Successive swaps in a minibinder for a haloacid dehalogenase

The target was a haloacid dehalogenase from Bacteria candidate phyla, possibly a single domain of it.

Target sequence: MIKVILFDLDGTLYKSPEVRKKFAEAAYHALAKLKKIPVKKAKSLIEDRREELKKKHGFPVPYTLTLVQFGMPVEMWHKENIDFFDPRDYLTQNGELKEMLLGLRKRCRLAILTNNNEVQAQRILEALKVRDLFARVFSYNSFKTMKPNPQFFKKAAKEMDVNPNECLVVGDRYSVDLIPAQNLGMKIYEVKGPDDIKKLITALLSVA

Starting minibinder: NSPFGAKGADSPERLAQNVNYLLWQAEMDAGSREAVKAHMRKIRDIMRGASPEDRRRLMRLAEAYAKKYGLERYLPELN

Structure prediction before any mutation:
Amino acid sequence: MIKVILFDLDGTLYKSPEVRKKFAEAAYHALAKLKKIPVKKAKSLIEDRREELKKKHGFPVPYTLTLVQFGMPVEMWHKENIDFFDPRDYLTQNGELKEMLLGLRKRCRLAILTNNNEVQAQRILEALKVRDLFARVFSYNSFKTMKPNPQFFKKAAKEMDVNPNECLVVGDRYSVDLIPAQNLGMKIYEVKGPDDIKKLITALLSVA
Amino acid sequence: NSPFGAKGADSPERLAQNVNYLLWQAEMDAGSREAVKAHMRKIRDIMRGASPEDRRRLMRLAEAYAKKYGLERYLPELN
């Protein structure tokens, strides 16, 4: 029986090309500042390294993991990221999303499992007007780890006092969000964006 | 037909993504022979459930990864 749903945040509860672009630009700016190089060179270094890592792992690697390989402390990256832009300037509430999440909460506790830092995650949830629907927000800051590290999923399940087979992970990235969960015995649900969450209530009822 | 599974998980692309993930986990756990062997045995199980064509493709993927990242001694676990 599913007791907890762990939702990815970016690309799952909202989709914004502009917010995604801002997170990328923040990474380029952060590396440029650390290495004292032009932003254009920092972009090239970051994207070349991300392509190399993608070829190795078969999935796009998060900017945090890429920046760490260039020697950037995660705390520095988070500070630069938070100061660079505010996602609340680009996002608005989604009434349909809120209704869908309220329906799901009648059956399951809801939590966020995101690679984002806590400050940006809270800002995004505030802009979407859905923060109050989640019992917990698990961010990089929660355990100093991120997806696809299986420990992130394990620690989140432990904090929710559930076994992996009682968890459903909902995300938009098969390799980063879903494969790790599936390998732990969690149930998975792939979405392309918030509109796909509508079908999740029906899916939950089909296995009741 | 659970609605909570990996749809298309047997496609060549998704089989490769699953195998790549397990190879990456094996690399991260390289300090523990038993953890690496456990990951490799999961890859073996994926390959055994795949078509002969996909199995050959997945074996080439695993061999290339193992050669590049120092896991060659564990390749026999895939048999």

All structures and binding outcomes here were predicted by computer, and none were measured.

Round 1 tried p.Arg14Phe/p.Leu22Tyr. In the binder's first helix, Arg14 lay against target Tyr174 and formed a salt bridge with target Glu190, while Leu22 only grazed target Asn183. The pair yielded a far looser predicted binder, with no reliable placement on the target. Losing the salt bridge may have mattered, but the swaps could not be judged separately.

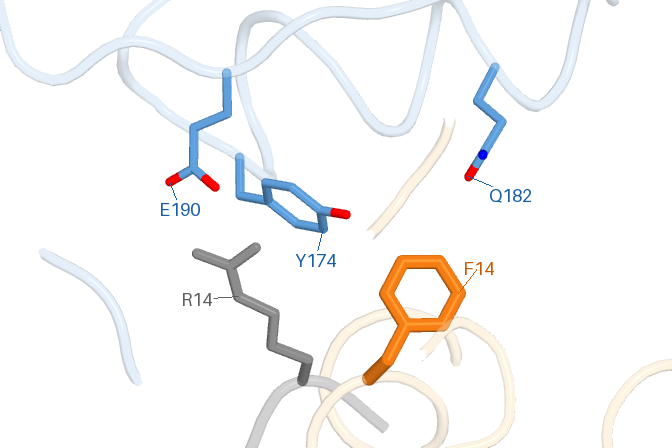
The p.Arg14Phe site with target Tyr174, Gln182 and Glu190, showing the old side chain in gray, the new one in orange and target residues in blue. Only one of the repeated predictions is pictured each time, with dashes for its possible hydrogen bonds; only those that persist from model to model count as bonds in the text.

Round 2 tested p.Ala6Ser/p.Arg14Gln. Ala6, in the binder's N-terminal loop, shared target Tyr174 with Arg14. The predicted interface was much worse than that of the parent sequence, the best design so far. Ser6 hydrogen-bonded to target Gln182, and Gln14 still touched target Tyr174. Neutral glutamine cannot form a salt bridge, however, and the new hydrogen bond apparently did not compensate.

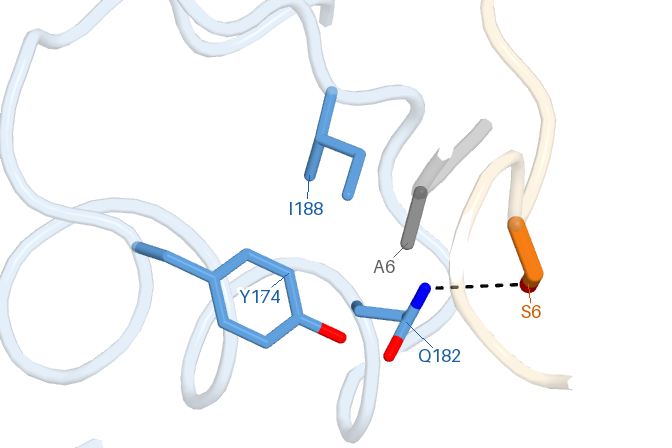
The p.Ala6Ser site with target Tyr174, Gln182 and Ile188.

Round 3 introduced p.Gln25Phe/p.Tyr65Arg. Gln25, in the binder's first helix, touched target Pro150, and Tyr65, in the third, rested on target Lys56. Predicted affinity stayed about where it was. Phe25 spread across the target loop from Pro148 to Pro150, and Arg65 hydrogen-bonded to the backbone of target Lys56. Contacts elsewhere came and went, so gains and losses may have cancelled.

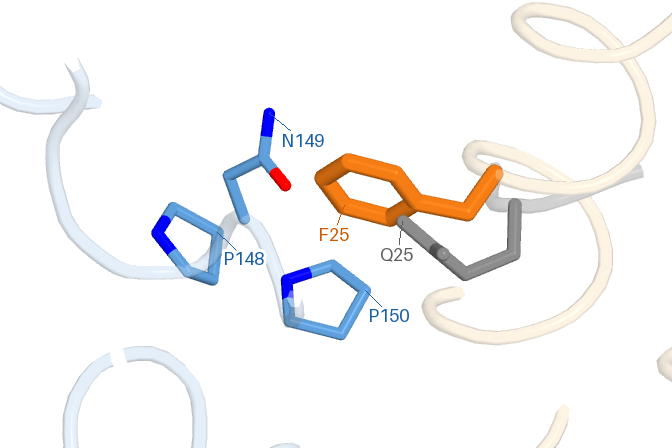
The p.Gln25Phe site with target Pro148, Asn149 and Pro150.

Round 4 made p.Phe4Glu/p.Glu27Tyr. From the binder's loop, Phe4 nestled among target Ile2, Leu168, Lys187, Tyr189, Ala203, Leu204 and Val207, while Glu27, in the first helix, formed a salt bridge with target Lys56. The result was a much looser binder in the model. Glu4 retained only target Val207, and Tyr27 traded the salt bridge for a hydrogen bond and packing around target Lys56 and His57. A carboxylate is poorly suited to a largely hydrophobic pocket, which probably hurt, though the lost salt bridge could also have contributed.

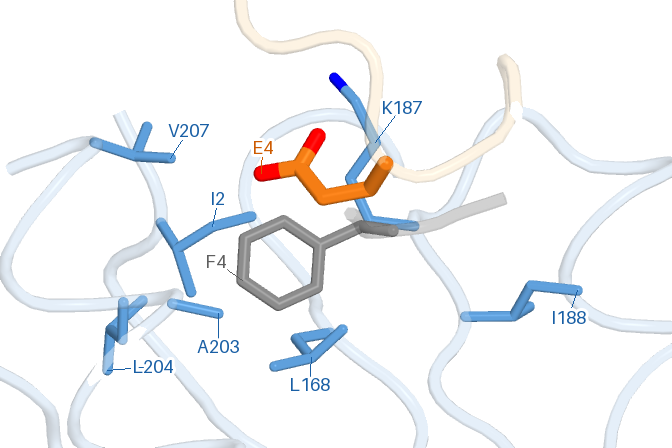
The p.Phe4Glu site with target Ile2, Leu168, Lys187, Ile188, Ala203, Leu204 and Val207.

Round 5 tried p.Met28Glu, at a first-helix position with no consistent target contact. The computed interface was better than the parent's, and the swap was carried forward. Glu28 made no lasting contact either. Elsewhere, binder Ala6 gained target Glu190 and binder Gln17 left target Tyr174, but the contacts offered no clear explanation for the gain.

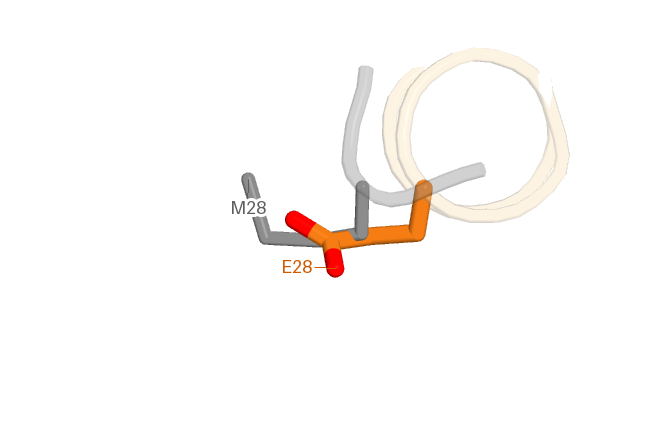
The p.Met28Glu site, with no target residue near enough to be drawn.

Round 6 tested p.Arg14Trp, replacing the binder arginine that met target Tyr174 and Glu190. Predicted affinity fell sharply. Trp14 reached more of the target, touching Tyr174, Ile179, Gln182 and Ile188, but the salt bridge was gone and binder Ala6 lost its hold on target Tyr174 and Glu190. This lone swap suggested that broader packing could not replace the charge pair, and that the bulky ring may have disturbed the nearby loop.

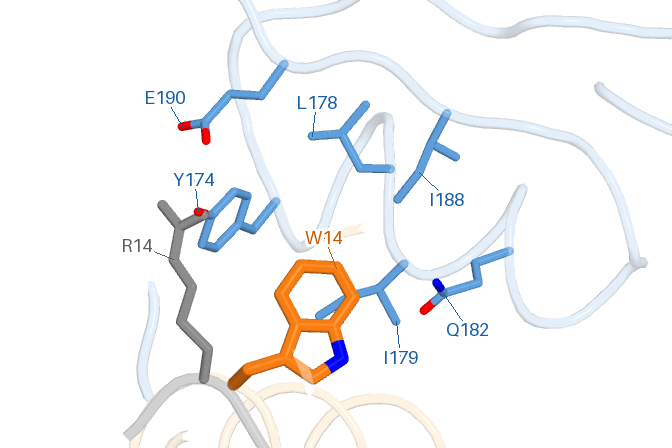
The p.Arg14Trp site with target Tyr174, Leu178, Ile179, Gln182, Ile188 and Glu190.

Round 7 combined p.Arg14Met/p.Gln17Arg. Binder Arg14 held its salt bridge, while Gln17, a helical turn away, only brushed target Tyr174, Ser175 and Ile179. The combination yielded a far looser predicted binder. Met14 kept the packing against target Tyr174, and Arg17 hydrogen-bonded to target Ser175. Neither paired with target Glu190, so a nearby positive charge seemed no substitute for one at position 14.

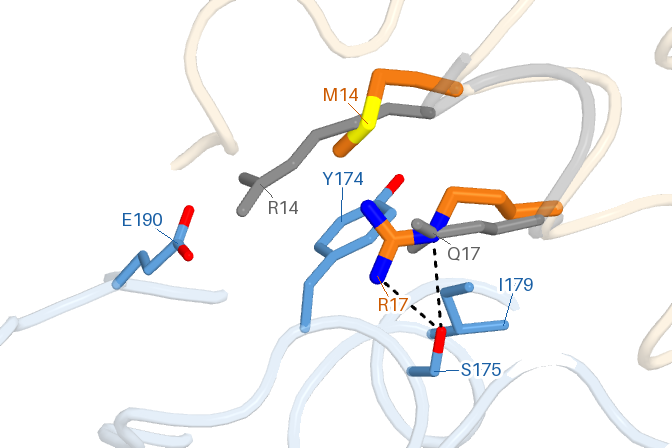
The p.Arg14Met/p.Gln17Arg sites with target Tyr174, Ser175, Ile179 and Glu190.

Round 8 made p.Asn18Ser/p.Trp24Tyr in the binder's first helix. In the parent sequence, Asn18 touched target Ile179 and hydrogen-bonded to target Asn183, while Trp24 lay against target Lys56 and His57 and hydrogen-bonded to the former's backbone. The predicted interface was worse than the parent's. Ser18 only skimmed target Tyr174 and Ile179, and Tyr24 had no persistent contact. Both smaller side chains probably lacked the reach, though their shares of the loss were unknown.

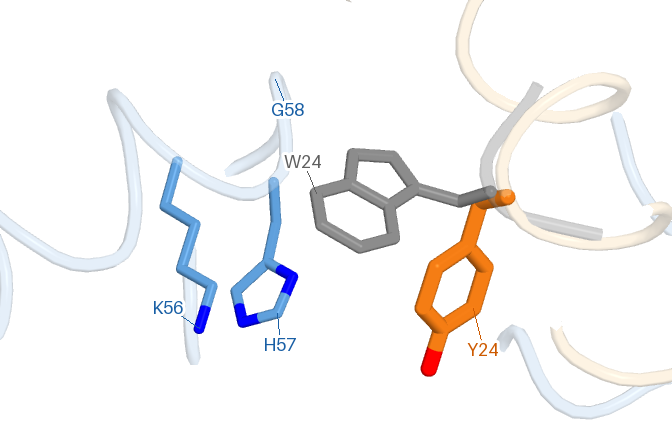
The p.Trp24Tyr site with target Lys56, His57 and Gly58.

Round 9 tried p.Arg14Glu, reversing the binder's charge beside target Tyr174 and Glu190. Modelled affinity dropped steeply. Glu14 still touched target Tyr174 but put a negative charge close to target Glu190, and binder Ala6 lost contact with both. Repulsion probably added to the damage, although neutral replacements had also fared badly, pointing to the missing arginine as the common cause.

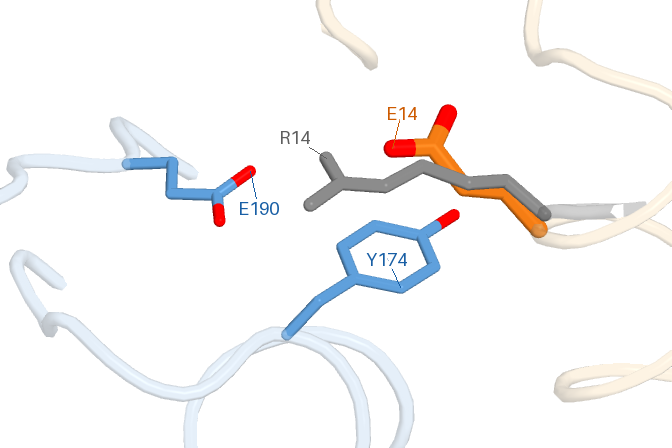
The p.Arg14Glu site with target Tyr174 and Glu190.

Round 10 paired p.Arg14Met/p.Tyr21His. Besides binder Arg14's link to target Glu190, this altered first-helix Tyr21, which covered target Ile179, Pro180 and Asn183. The pair yielded a much looser predicted binder that could not be positioned with confidence. Since losing Arg14 might alone have explained this, little could be learned about histidine.

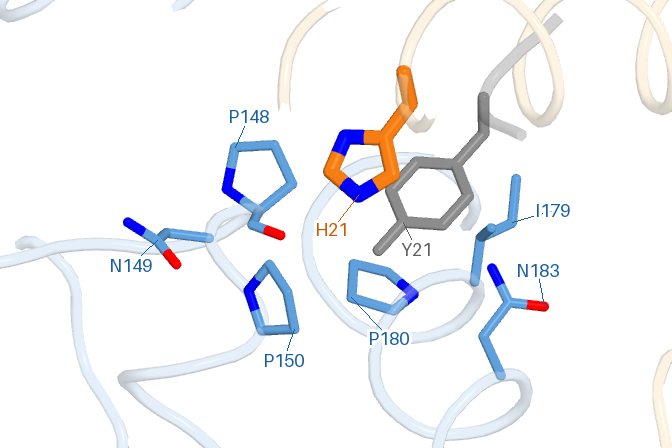
The p.Tyr21His site with target Pro148, Asn149, Pro150, Ile179, Pro180 and Asn183.

Round 11 tested p.Phe4Tyr/p.Tyr21Leu, changing the binder's ring in the hydrophobic pocket and its ring over target Ile179 and Pro180. The computed interface was about equal to the parent's, so neither swap was kept. Tyr4 stayed against target Leu168, Lys187, Leu204 and Val207, though not Ile2 or Ala203. Leu21 touched target Phe59, Pro148, Ile179 and Pro180, and binder Trp24 picked up target Val61 and Leu65. Both swaps preserved nonpolar surface, which may be why the pair was tolerated.

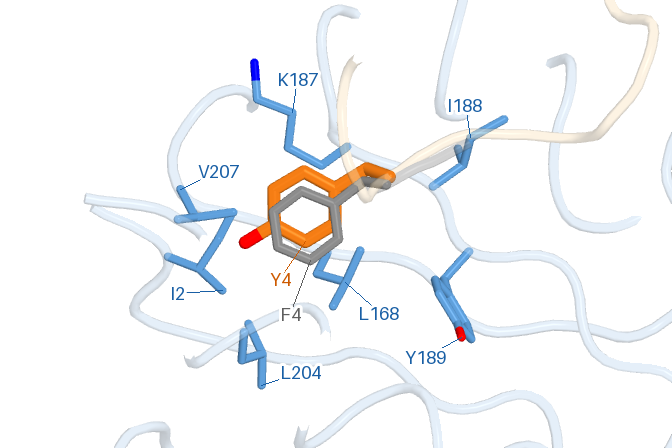
The p.Phe4Tyr site with target Ile2, Leu168, Lys187, Ile188, Tyr189, Leu204 and Val207.

Round 12 introduced p.Asn20Ser in the binder's first helix, where Asn20 by then had no regular target contact. Predicted affinity was essentially unchanged, and the parent sequence stood. Ser20 just brushed target His57, consistent with a small polar exchange at the edge of the interface.

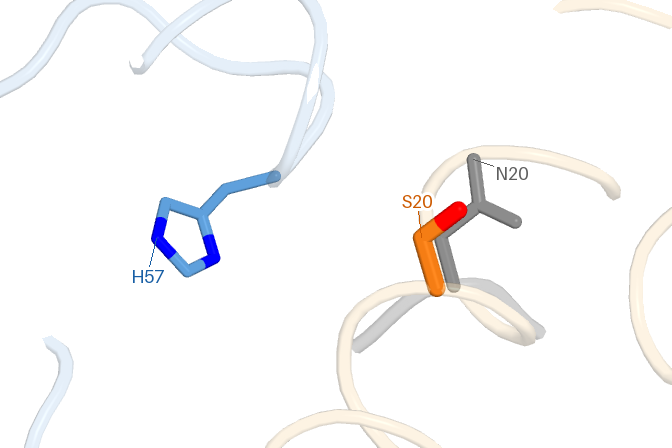
The p.Asn20Ser site with target His57.

Round 13 tried p.Asn20Ser/p.Gln25Arg, joining that swap to a change at binder Gln25, which rested on target Pro150. Together they yielded a tighter predicted binder and were both carried forward. Ser20 now sat against target His57, and Arg25 against target Pro150. Because serine alone had made no clear difference, the gain probably came from arginine or from the combination. No new salt bridge appeared, and the contacts left the reason uncertain.

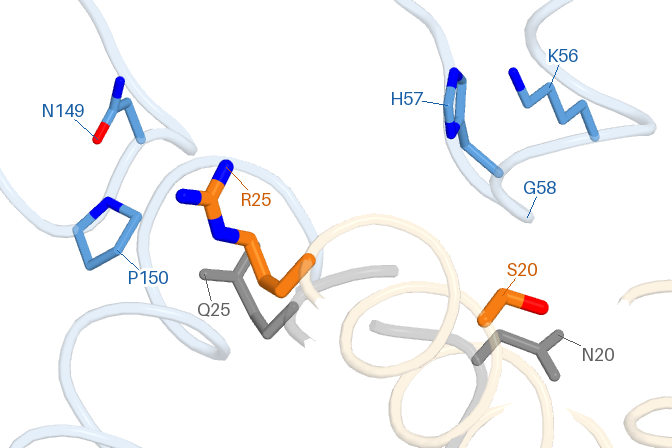
The p.Asn20Ser/p.Gln25Arg sites with target Lys56, His57, Gly58, Asn149 and Pro150.

Round 14 made p.Lys7Pro/p.Gln17Leu. Lys7, in the binder's loop, had no stable target contact, while Gln17 now hydrogen-bonded to the backbone of target Gly58. The predicted interface was better than the parent's, and both swaps were kept. Pro7 met target Glu190, Leu17 lay against target Gly58 and Tyr174, and binder Gly5 gained a backbone hydrogen bond with target Glu190. Proline may have stiffened the loop beside the target strand, and leucine may have suited the tyrosine ring, but neither was tested alone.

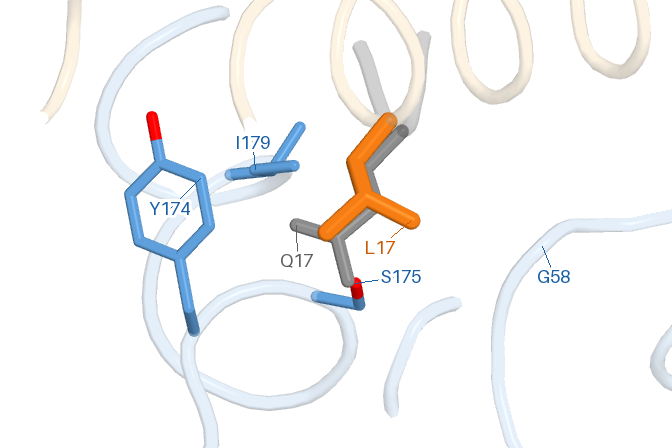
The p.Gln17Leu site with target Gly58, Tyr174, Ser175 and Ile179.

Round 15 tested p.Pro3Lys/p.Phe4Met in the binder's loop. Pro3 rested on target Ala203 and Val207, beside Phe4 in its pocket. Predicted affinity fell. Lys3 only grazed target Ile188 and Tyr189, while Met4 kept target Leu168, Ala203, Leu204 and Val207 but lost Ile2 and Lys187. Binder Gly5 and Ala6 also let go of target Glu190, suggesting that these more flexible residues together anchored the loop less well.

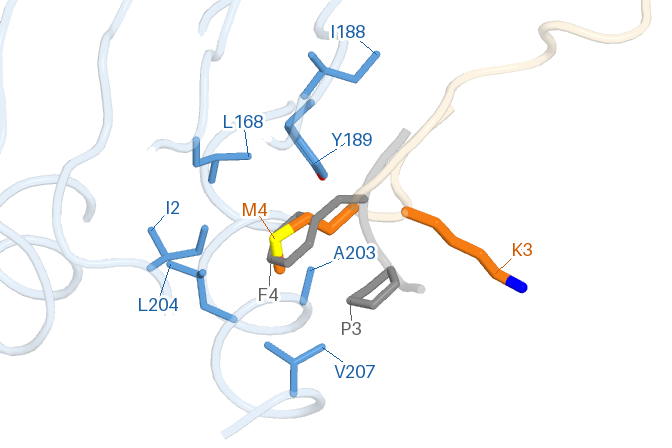
The p.Pro3Lys/p.Phe4Met sites with target Ile2, Leu168, Ile188, Tyr189, Ala203, Leu204 and Val207.

Round 16 combined p.Phe4Arg/p.Arg14Leu, replacing the binder's pocket-filling ring and its partner for target Glu190. This yielded a far looser predicted binder with no dependable bound arrangement. A charge aimed at a hydrophobic pocket and a missing salt bridge were both plausible causes.

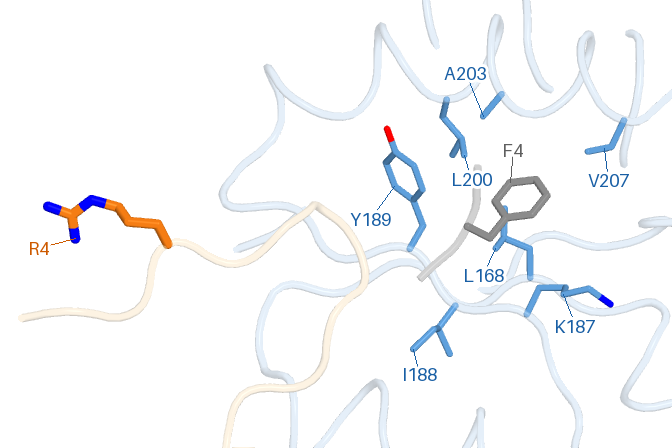
The p.Phe4Arg site, with the variant overlaid on the parent's pose, beside target Leu168, Lys187, Ile188, Tyr189, Leu200, Ala203 and Val207.

The best design overall came from round 14 and carried p.Lys7Pro/p.Gln17Leu/p.Asn20Ser/p.Gln25Arg/p.Met28Glu. It was predicted to bind far better than the starting design, with a confidently modelled interface.

Final sequence: NSPFGAPGADSPERLALNVSYLLWRAEEDAGSREAVKAHMRKIRDIMRGASPEDRRRLMRLAEAYAKKYGLERYLPELN

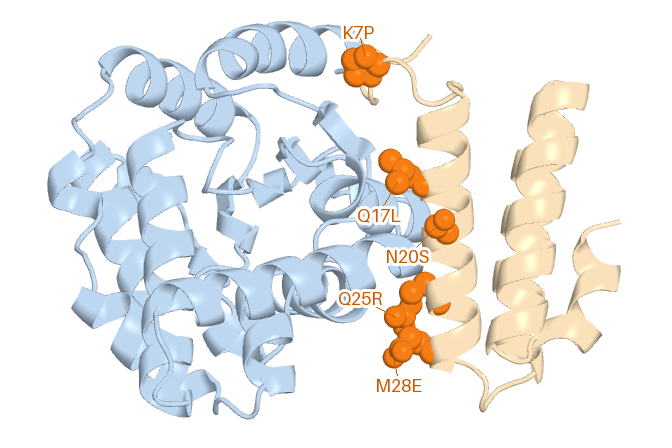
The whole final complex, with the target in pale blue, the binder in pale orange and side chains that differ from the start as orange spheres.

The predictions most clearly favored arginine at binder position 14, lying on target Tyr174 and pairing with target Glu190. Every variant without it fared far worse, including both single swaps. They also favored an aromatic ring at binder position 4, in the pocket around target Leu168, Leu204 and Val207, although that position was never changed alone. Around it, the best design had Pro3 on target Ala203 and Val207, Gly5 making backbone hydrogen bonds with target Ile188 and Glu190, and Ala6 and Pro7 against target Glu190.

Along the binder's first helix, the predictions favored nonpolar surface at positions 17 and 21, facing target Tyr174 and the Ile179–Pro180 patch respectively, and the reach of Asn18 and Trp24. Binder Glu27, Tyr65 and Tyr69 gathered around target Lys56. Glu28, and Arg25 together with Ser20, improved the predictions for reasons the contacts did not reveal. The changes they disfavored were removing binder Arg14, even for wider packing, putting a charge into the hydrophobic pocket, replacing Pro3 and Phe4 together with flexible residues, and shortening Asn18 and Trp24 together.